Designing a minibinder against a DUF86 domain-containing protein

The target is a DUF86 domain-containing protein from Cyanophyceae, or possibly one domain of it: MADRHTLVLLDILISARLAINYLADLSWTEFLGNIVVQDAVIRRIEIMGLAARNIPKVMHPELPQVPWFELEAIAKTMSEDYEAVNIAFVWDLVRNDLPVWAEALEVILPENLHV

The starting binder has 94 residues: GYEEVAARIAESEEFRAYQAKMEELKEALEAGEVARLKPLLDRVEELAEDVRAFLYEEAGRAGLSLDQVSDLMLEHLTPLVFVKPQARHAISQN

Folding the sequences together gives this model.
Amino acid sequence: MADRHTLVLLDILISARLAINYLADLSWTEFLGNIVVQDAVIRRIEIMGLAARNIPKVMHPELPQVPWFELEAIAKTMSEDYEAVNIAFVWDLVRNDLPVWAEALEVILPENLHV
Amino acid sequence: GYEEVAARIAESEEFRAYQAKMEELKEALEAGEVARLKPLLDRVEELAEDVRAFLYEEAGRAGLSLDQVSDLMLEHLTPLVFVKPQARHAISQN
């Protein structure tokens, strides 16, 4: 695996961890009322999608643990219809998908790069 | 080529079944019919796997590139990426 691809995967992992931490102990109601946290989390999800675009599709079968389809769908949607982002989607993705995605990335990344 | 495969997917029984069940899921979500969401989501996910398998088979026969396969996936299956978390959220609120 090239060092460039490792750094891209690290960017995805870091962004997932930040989004998870931003939500930390918030309830759904608190999240819905906190536009600053909402914007920060949405930005992290956007970064994950954009970063995934930097890894060529020929490499995707070698990294099957990464949710390539979901990341590409996120990237495409935010580039074409950014204002249509649904806040319930954002909340549930961070609570129920990002922890699983982060664990998958931790498995494939060198431990000395885990931040 | 690409356009012919895309048309075959869109007209396939697999995709039509997926779309019909996705519409049921969206309608149940809008109507707040929480008890129906889990079975509908499970069924949509099963049908999405059928669409994916059909897509790979047709794209393979046509010799499409990996980029073209990715584009076909996005064209036909993107709604599930966004609807699934919304359905799960609605389930969790009850």
């Amino acid at each position: 695996m090239a060092d460039r691809h490792t750094l891209v995967l690290l960017d995805i992992l870091i962004s997932a961890r930040l989004a998870i931490n931003y939500l930390a102990d918030l309830s759904w109601t608190e999240f819905l009322g906190n536009i600053v946290v909402q914007d920060a989390v949405i930005r992290r999800i956007e970064i994950m999608g954009l970063a995934a675009r930097n890894i060529p599709k020929v490499m995707h079968p070698e990294l099957p643990q990464v949710p390539w389809f979901e990341l590409e769908a996120i990237a495409k949607t935010m580039s074409e219809d950014y204002e249509a982002v649904n806040i319930a989607f954002v909340w549930d993705l961070v609570r129920n998908d990002l922890p699983v995605w982060a664990e998958a990335l931790e498995v494939i990344l060198p431990e000395n790069l885990h931040v | 080529g690409y356009e012919e495969v895309a048309a075959r997917i869109a007209e396939s029984e697999e995709f039509r079944a997926y779309q019909a069940k996705m519409e049921e899921l969206k309608e149940a979500l809008e109507a707040g019919e929480v008890a129906r969401l889990k079975p509908l989501l499970d069924r949509v996910e099963e049908l999405a796997e059928d669409v994916r398998a059909f897509l790979y088979e047709e794209a393979g026969r046509a010799g499409l590139s990996l980029d073209q396969v990715s584009d076909l996936m996005l064209e036909h299956l993107t709604p599930l990426v966004f609807v699934k978390p919304q359905a799960r959220h609605a389930i969790s609120q009850n």

The site is mostly helical, and the binder meets it with helix 4. Target K57 and V58 lie at one end, followed by a largely nonpolar stretch around target F69, A73, I74 and F89. Toward the other end, the target offers aromatic W28 and W91, acidic D92 and D97, and loop residue N86.

All structures and outcomes here are computed predictions, with nothing measured at the bench. Substitutions are always in the binder, and each mutant is built from and compared with the incumbent, the best design so far.

1. L74F and R88Y replace a leucine lying against target F69, E72 and A73 and an arginine salt-bridged to target D92 and D97. With both made, predicted binding would probably be badly compromised. No reliable pose emerges. Tyrosine cannot supply the positive charge, and phenylalanine may be too bulky, though their effects cannot be separated.

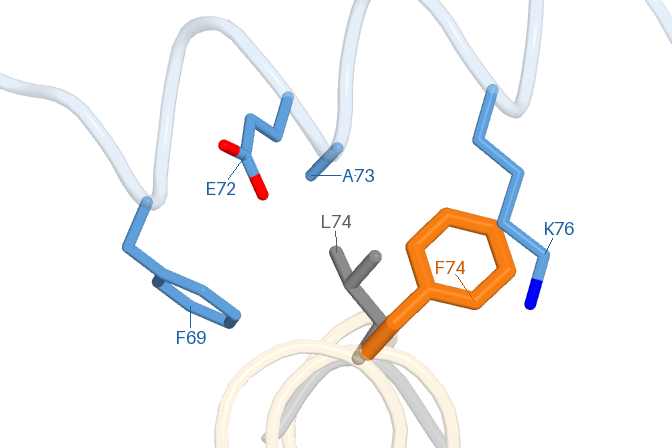
L74F is overlaid on the incumbent's pose near target F69, E72, A73 and K76, with the old side chain gray, the new one orange and target residues blue. The close-ups each come from a single predicted structure, whose polar contacts are dashed; the text goes by what most predictions agree on, which may be fewer bonds.

2. L66V and H89N alter opposite ends of the interface, where L66 touches target K57 and V58, and H89 touches target W28, A88 and W91. In their presence, modelled binding appears greatly diminished. The binder's placement becomes uncertain, perhaps because both smaller side chains fall short of their partners.

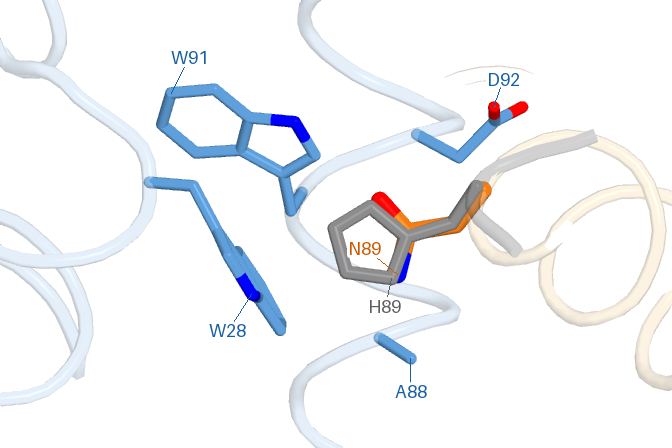
H89N is shown with target W28, A88, W91 and D92.

3. M73R and L74I change neighbors that both rest on target F69, with L74 also reaching target E72 and A73. The complex is predicted to be much looser than with the incumbent. There is no dependable pose to inspect, but a charge beside the ring or a β-branched side chain could disturb the nonpolar packing.

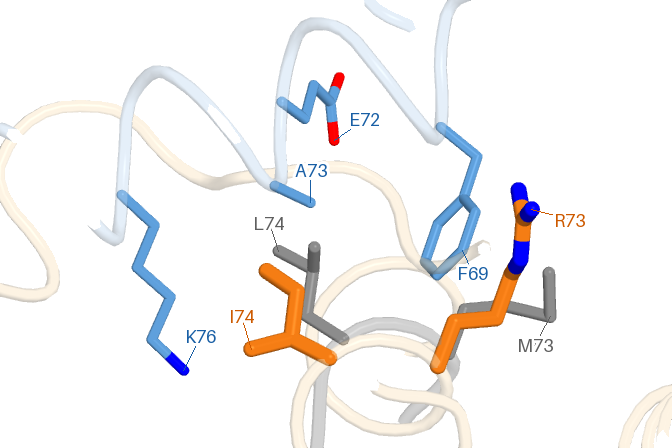
L74I and M73R are overlaid on the incumbent's pose near target F69, E72, A73 and K76.

4. M73R and L77Y replace two aliphatic side chains covering target F69. If these were made, binding would be expected to suffer. The mutant has no well-defined position on the target. Both replacements are larger and more polar, which may suit that ring poorly.

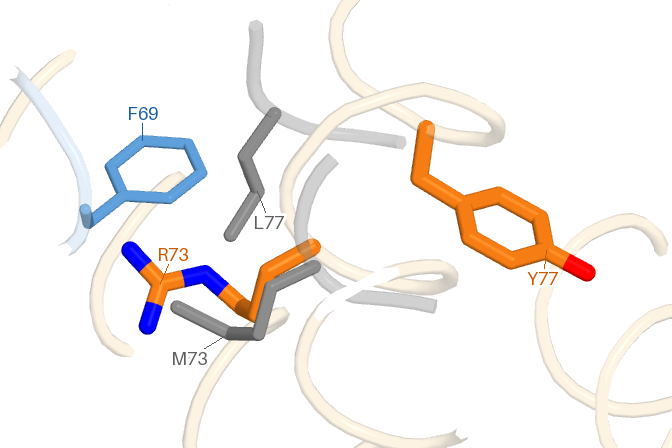
M73R and L77Y are overlaid on the incumbent's pose beside target F69.

5. L77T and Q86M change a leucine on target F69 and a glutamine that hydrogen-bonds to target N86 and touches target F89. With this pair, computed binding appears diminished. The binder sits differently, with T77 grazing target Y22 and M86 finding no lasting partner. Losing nonpolar bulk, the hydrogen bond or both may release the original arrangement.

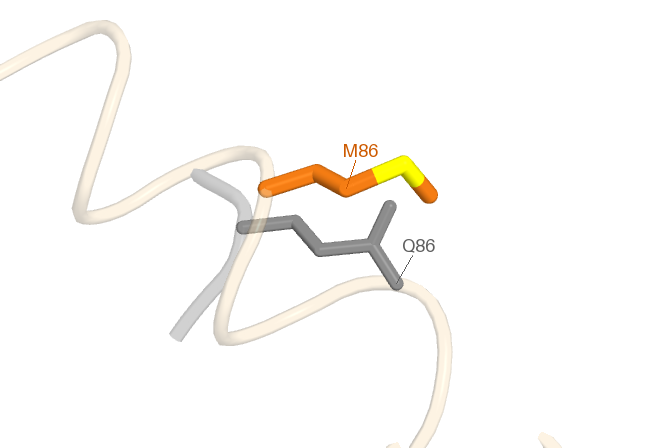
Q86M is shown with the earlier binder overlaid on the mutant's pose.

6. V81K and F82V act on the middle of the interface: V81 contacts target F69, E70 and A73, while F82 spans target A73, I74, T77 and F89. The modelled complex is likely far looser than the incumbent's. No convincing pose remains. Valine probably cannot fill the ring's space, and lysine may bury a charge despite the nearby target E70.

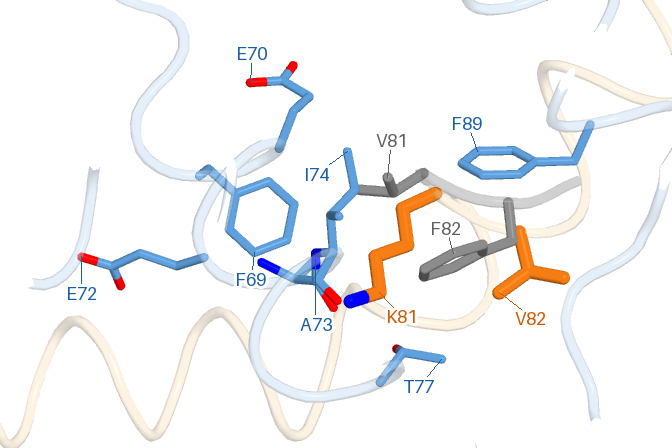
V81K and F82V are overlaid on the incumbent's pose among target F69, E70, A73, I74, T77 and F89.

7. D67E lengthens the acid salt-bridged to target K57, and V81Y replaces the valine against target F69, E70 and A73. Together they would probably weaken predicted binding severely. The docking is unresolved. Since glutamate keeps the charge, crowding by tyrosine is a plausible cause, although it is not tested alone.

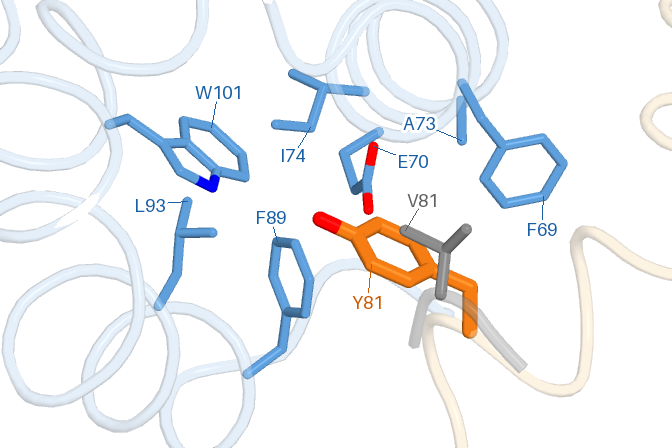
V81Y is shown with nearby target residues, including F69, E70, A73 and I74.

8. D67Q and Q86T change the salt bridge partner of target K57 and the hydrogen bond partner of target N86. In their presence, modelled binding appears reduced. The binder cannot be placed with confidence. Glutamine lacks the negative charge, and threonine may be too short to reach the target loop.

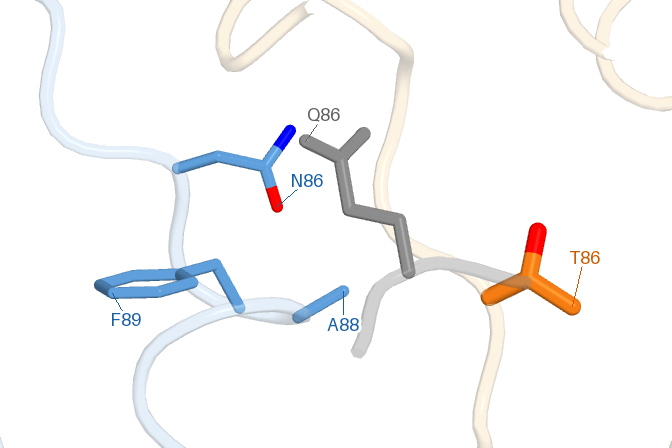
Q86T is overlaid on the incumbent's pose near target N86, A88 and F89.

9. K21R in helix 2 and E49G in helix 3 change residues with no consistent target contact. The complex is predicted to be tighter, and this mutant becomes the incumbent. Neither new residue engages the target, but binder T78 now rests against target A73. A small adjustment of the helices might be responsible, though the contacts do not show how.

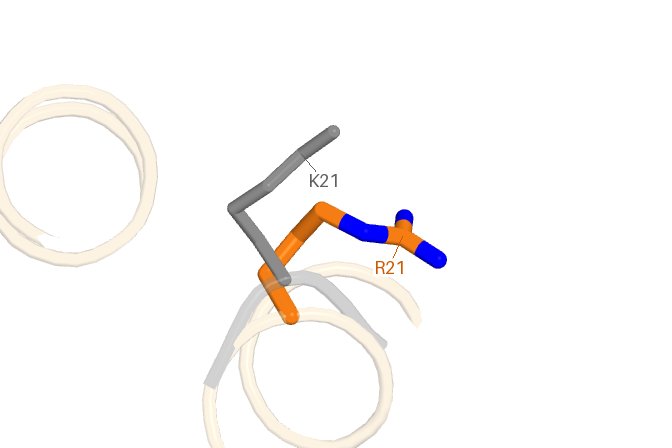
K21R is shown with no target residue close enough to draw.

10. M73R and R88L replace the methionine on target F69 and the arginine paired with target D92 and D97. If both were made, binding would be expected to fall sharply. No trustworthy pose results. Net charge is unchanged, which suggests that where the arginine sits is what matters.

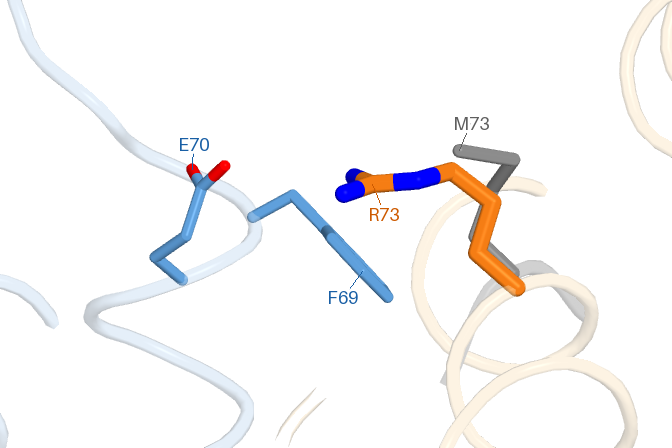
M73R is overlaid on the incumbent's pose near target F69 and E70.

11. L66S and R88E change a leucine that now touches only target V58 and the arginine bridging target D92 and D97. With these present, computed binding appears much diminished. The binder has no settled placement. Glutamate would likely repel the two aspartates, while serine offers little nonpolar surface.

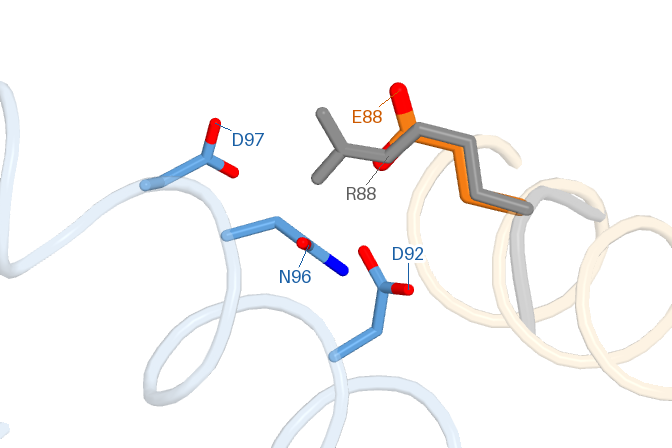
R88E is overlaid on the incumbent's pose near target D92, N96 and D97.

12. L74R and R88A replace the leucine on target F69, E72 and A73 and the arginine on target D92 and D97. The predicted complex is likely far looser than with the incumbent. Its geometry is uncertain. Any attraction between R74 and target E72 seems insufficient to offset the loss of leucine packing and salt bridges.

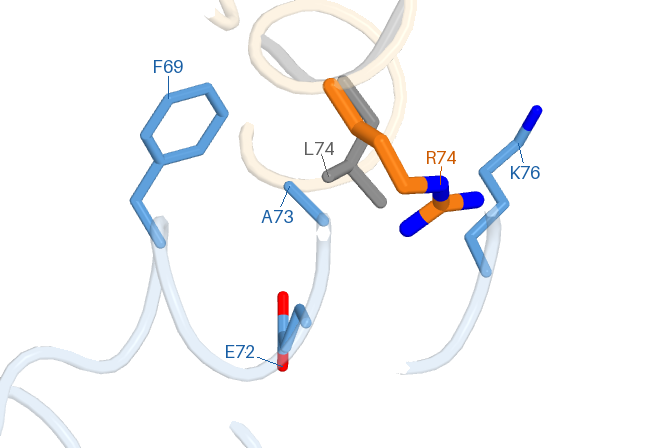
L74R is overlaid on the incumbent's pose near target F69, E72, A73 and K76.

13. V81Y and Q86V change the valine contacting target F69, E70 and A73 and the glutamine contacting target N86 and F89. Making them would probably compromise modelled binding heavily. No clear pose is found. Tyrosine may again crowd the center, and a valine side chain cannot hydrogen-bond.

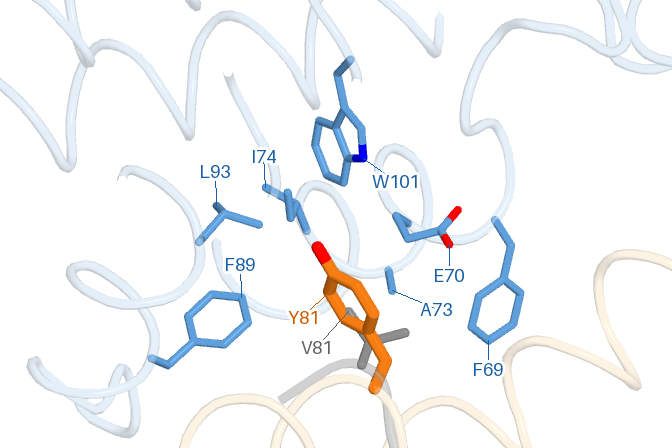
V81Y is shown among target F69, E70, A73, I74, F89, L93 and W101.

14. D67L and L77I replace an aspartate that now lies against target K57 without a salt bridge and a leucine on target F69. In their presence, predicted binding appears strongly diminished. The docking is unreliable. An acid may still be useful near the lysine, and isoleucine may fit differently from leucine despite being equally large.

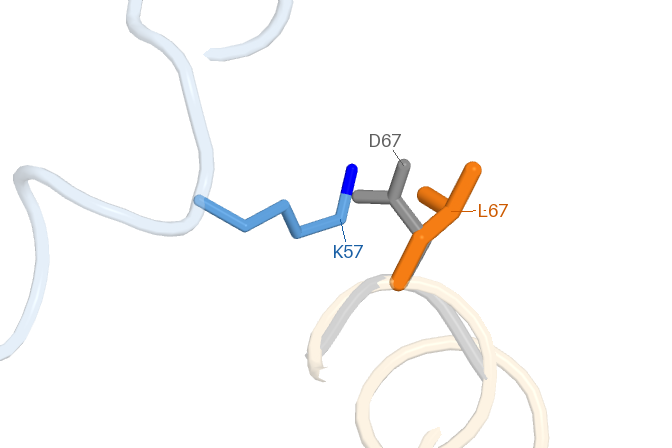
D67L is overlaid on the incumbent's pose beside target K57.

15. D67K and Q86Y change the aspartate beside target K57 and the glutamine on target N86 and F89. The complex is expected to be much looser than the incumbent's. No credible arrangement emerges. Plausibly the two lysines repel, or tyrosine cannot reproduce the amide's hydrogen bond geometry.

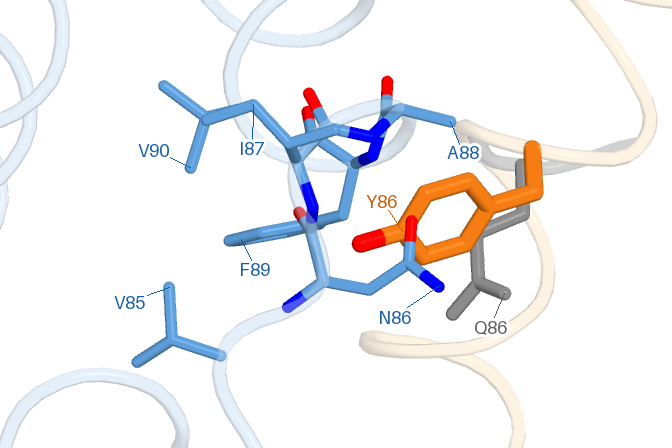
Q86Y is overlaid on the incumbent's pose near target residues V85 through V90.

16. M73R and R88M exchange the methionine on target F69 with the arginine on target D92 and D97. With this swap, computed binding would probably be greatly impaired. The pose is undetermined. Methionine keeps much of arginine's length, but its lack of charge likely makes it a poor partner for the acids.

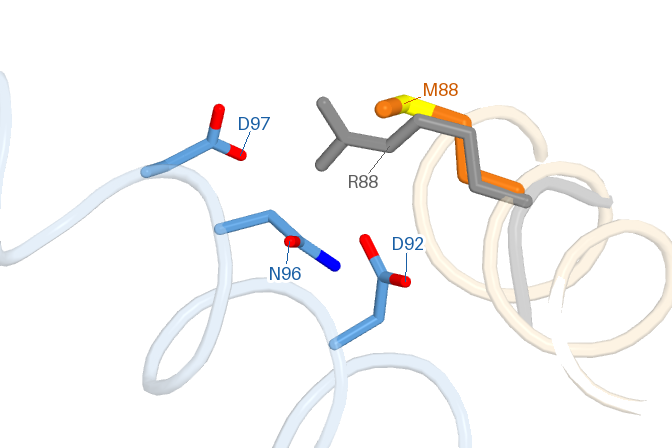
R88M is overlaid on the incumbent's pose near target D92, N96 and D97.

17. A35S in helix 3 and P79E in helix 4 replace residues that make no sustained contact with the target. In their presence, predicted binding appears greatly enhanced, and both join the incumbent. Neither gains a steady partner, so direct contacts do not explain the result. Removing a proline may regularize the binding helix by restoring a backbone hydrogen bond donor, but A35S could also contribute.

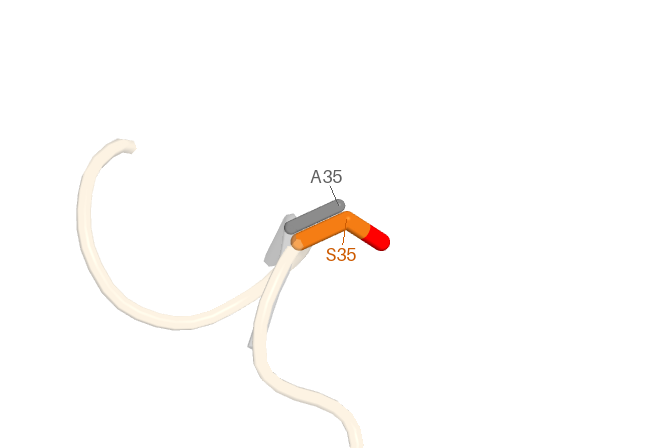
A35S is shown with no target residue within drawing range.

18. L77P and R88A change the leucine on target F69 and the arginine paired with target D92 and D97. The modelled complex is likely looser than with the incumbent. The binder adopts another pose, in which P77 has no stable contact and A88 only brushes target E83. Proline may distort helix 4, and alanine cannot form the salt bridges.

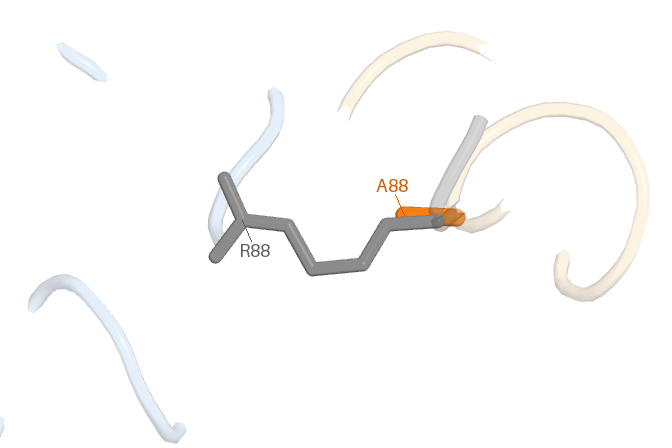
R88A is shown with the earlier binder overlaid on the mutant's pose.

19. Y56N in helix 3 and A87V in helix 4 alter residues without regular target contacts. If both were made, predicted binding would probably improve, so they are carried forward. The new side chains also lack steady partners on the target. An effect on the binder's own packing is possible, but the contacts leave the gain unexplained.

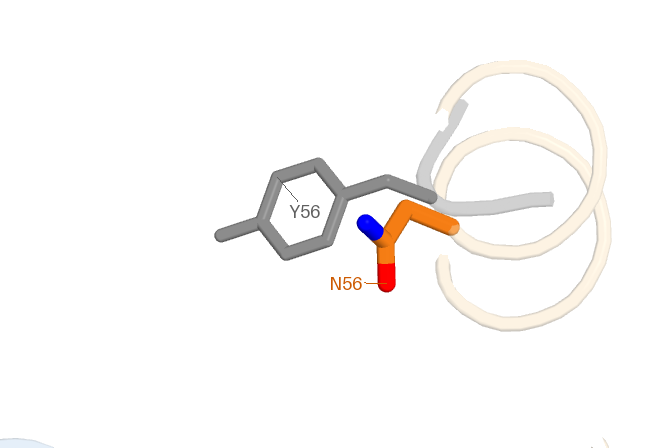
Y56N is shown with no target residue near enough to include.

The best design overall is mutant 19, carrying K21R, A35S, E49G, Y56N, P79E and A87V. Its interface is modelled with confidence, and it is predicted to bind far better than the starting design.

Its sequence is: GYEEVAARIAESEEFRAYQARMEELKEALEAGEVSRLKPLLDRVEELAGDVRAFLNEEAGRAGLSLDQVSDLMLEHLTELVFVKPQVRHAISQN

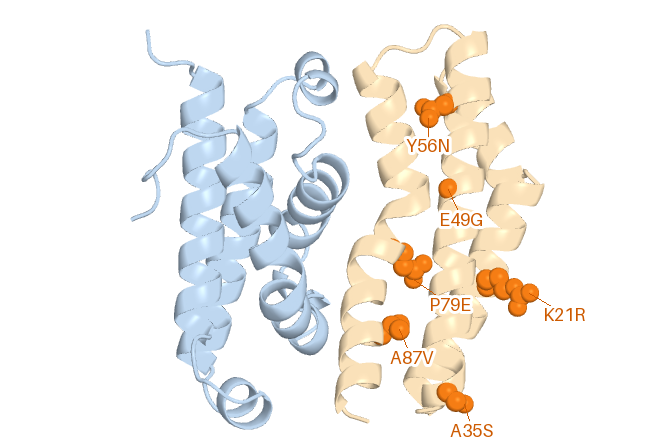
The whole final complex is shown with the target pale blue, the binder pale orange and side chains that differ from the start as orange spheres.

For this target, the predictions favor a binding helix with a nonpolar center. Binder M73, L74 and L77 gather around target F69, compact V81 sits by target F69 and A73, and aromatic F82 reaches from target A73 to F89. Binder T78 adds contact with target A73, and P85 lies against target F89 and D92.

Toward one end, they favor binder L66 on target V58, with D67 and S70 beside target K57. Toward the other, they favor the amide of binder Q86 for target N86, the positive charge of R88 for target D92 and D97, and the ring of H89 against target W28 and A88.

Every mutant that changes these contact residues is predicted to bind worse, although the substitutions come in pairs, so individual requirements remain inferences, and S70, T78 and P85 are never varied. The predictions argue against adding charge to the nonpolar center, reshaping its side chains, or removing the polar partners on either side. They favor keeping that face intact and exploring positions outside it, including a proline in the binding helix that makes no steady target contact.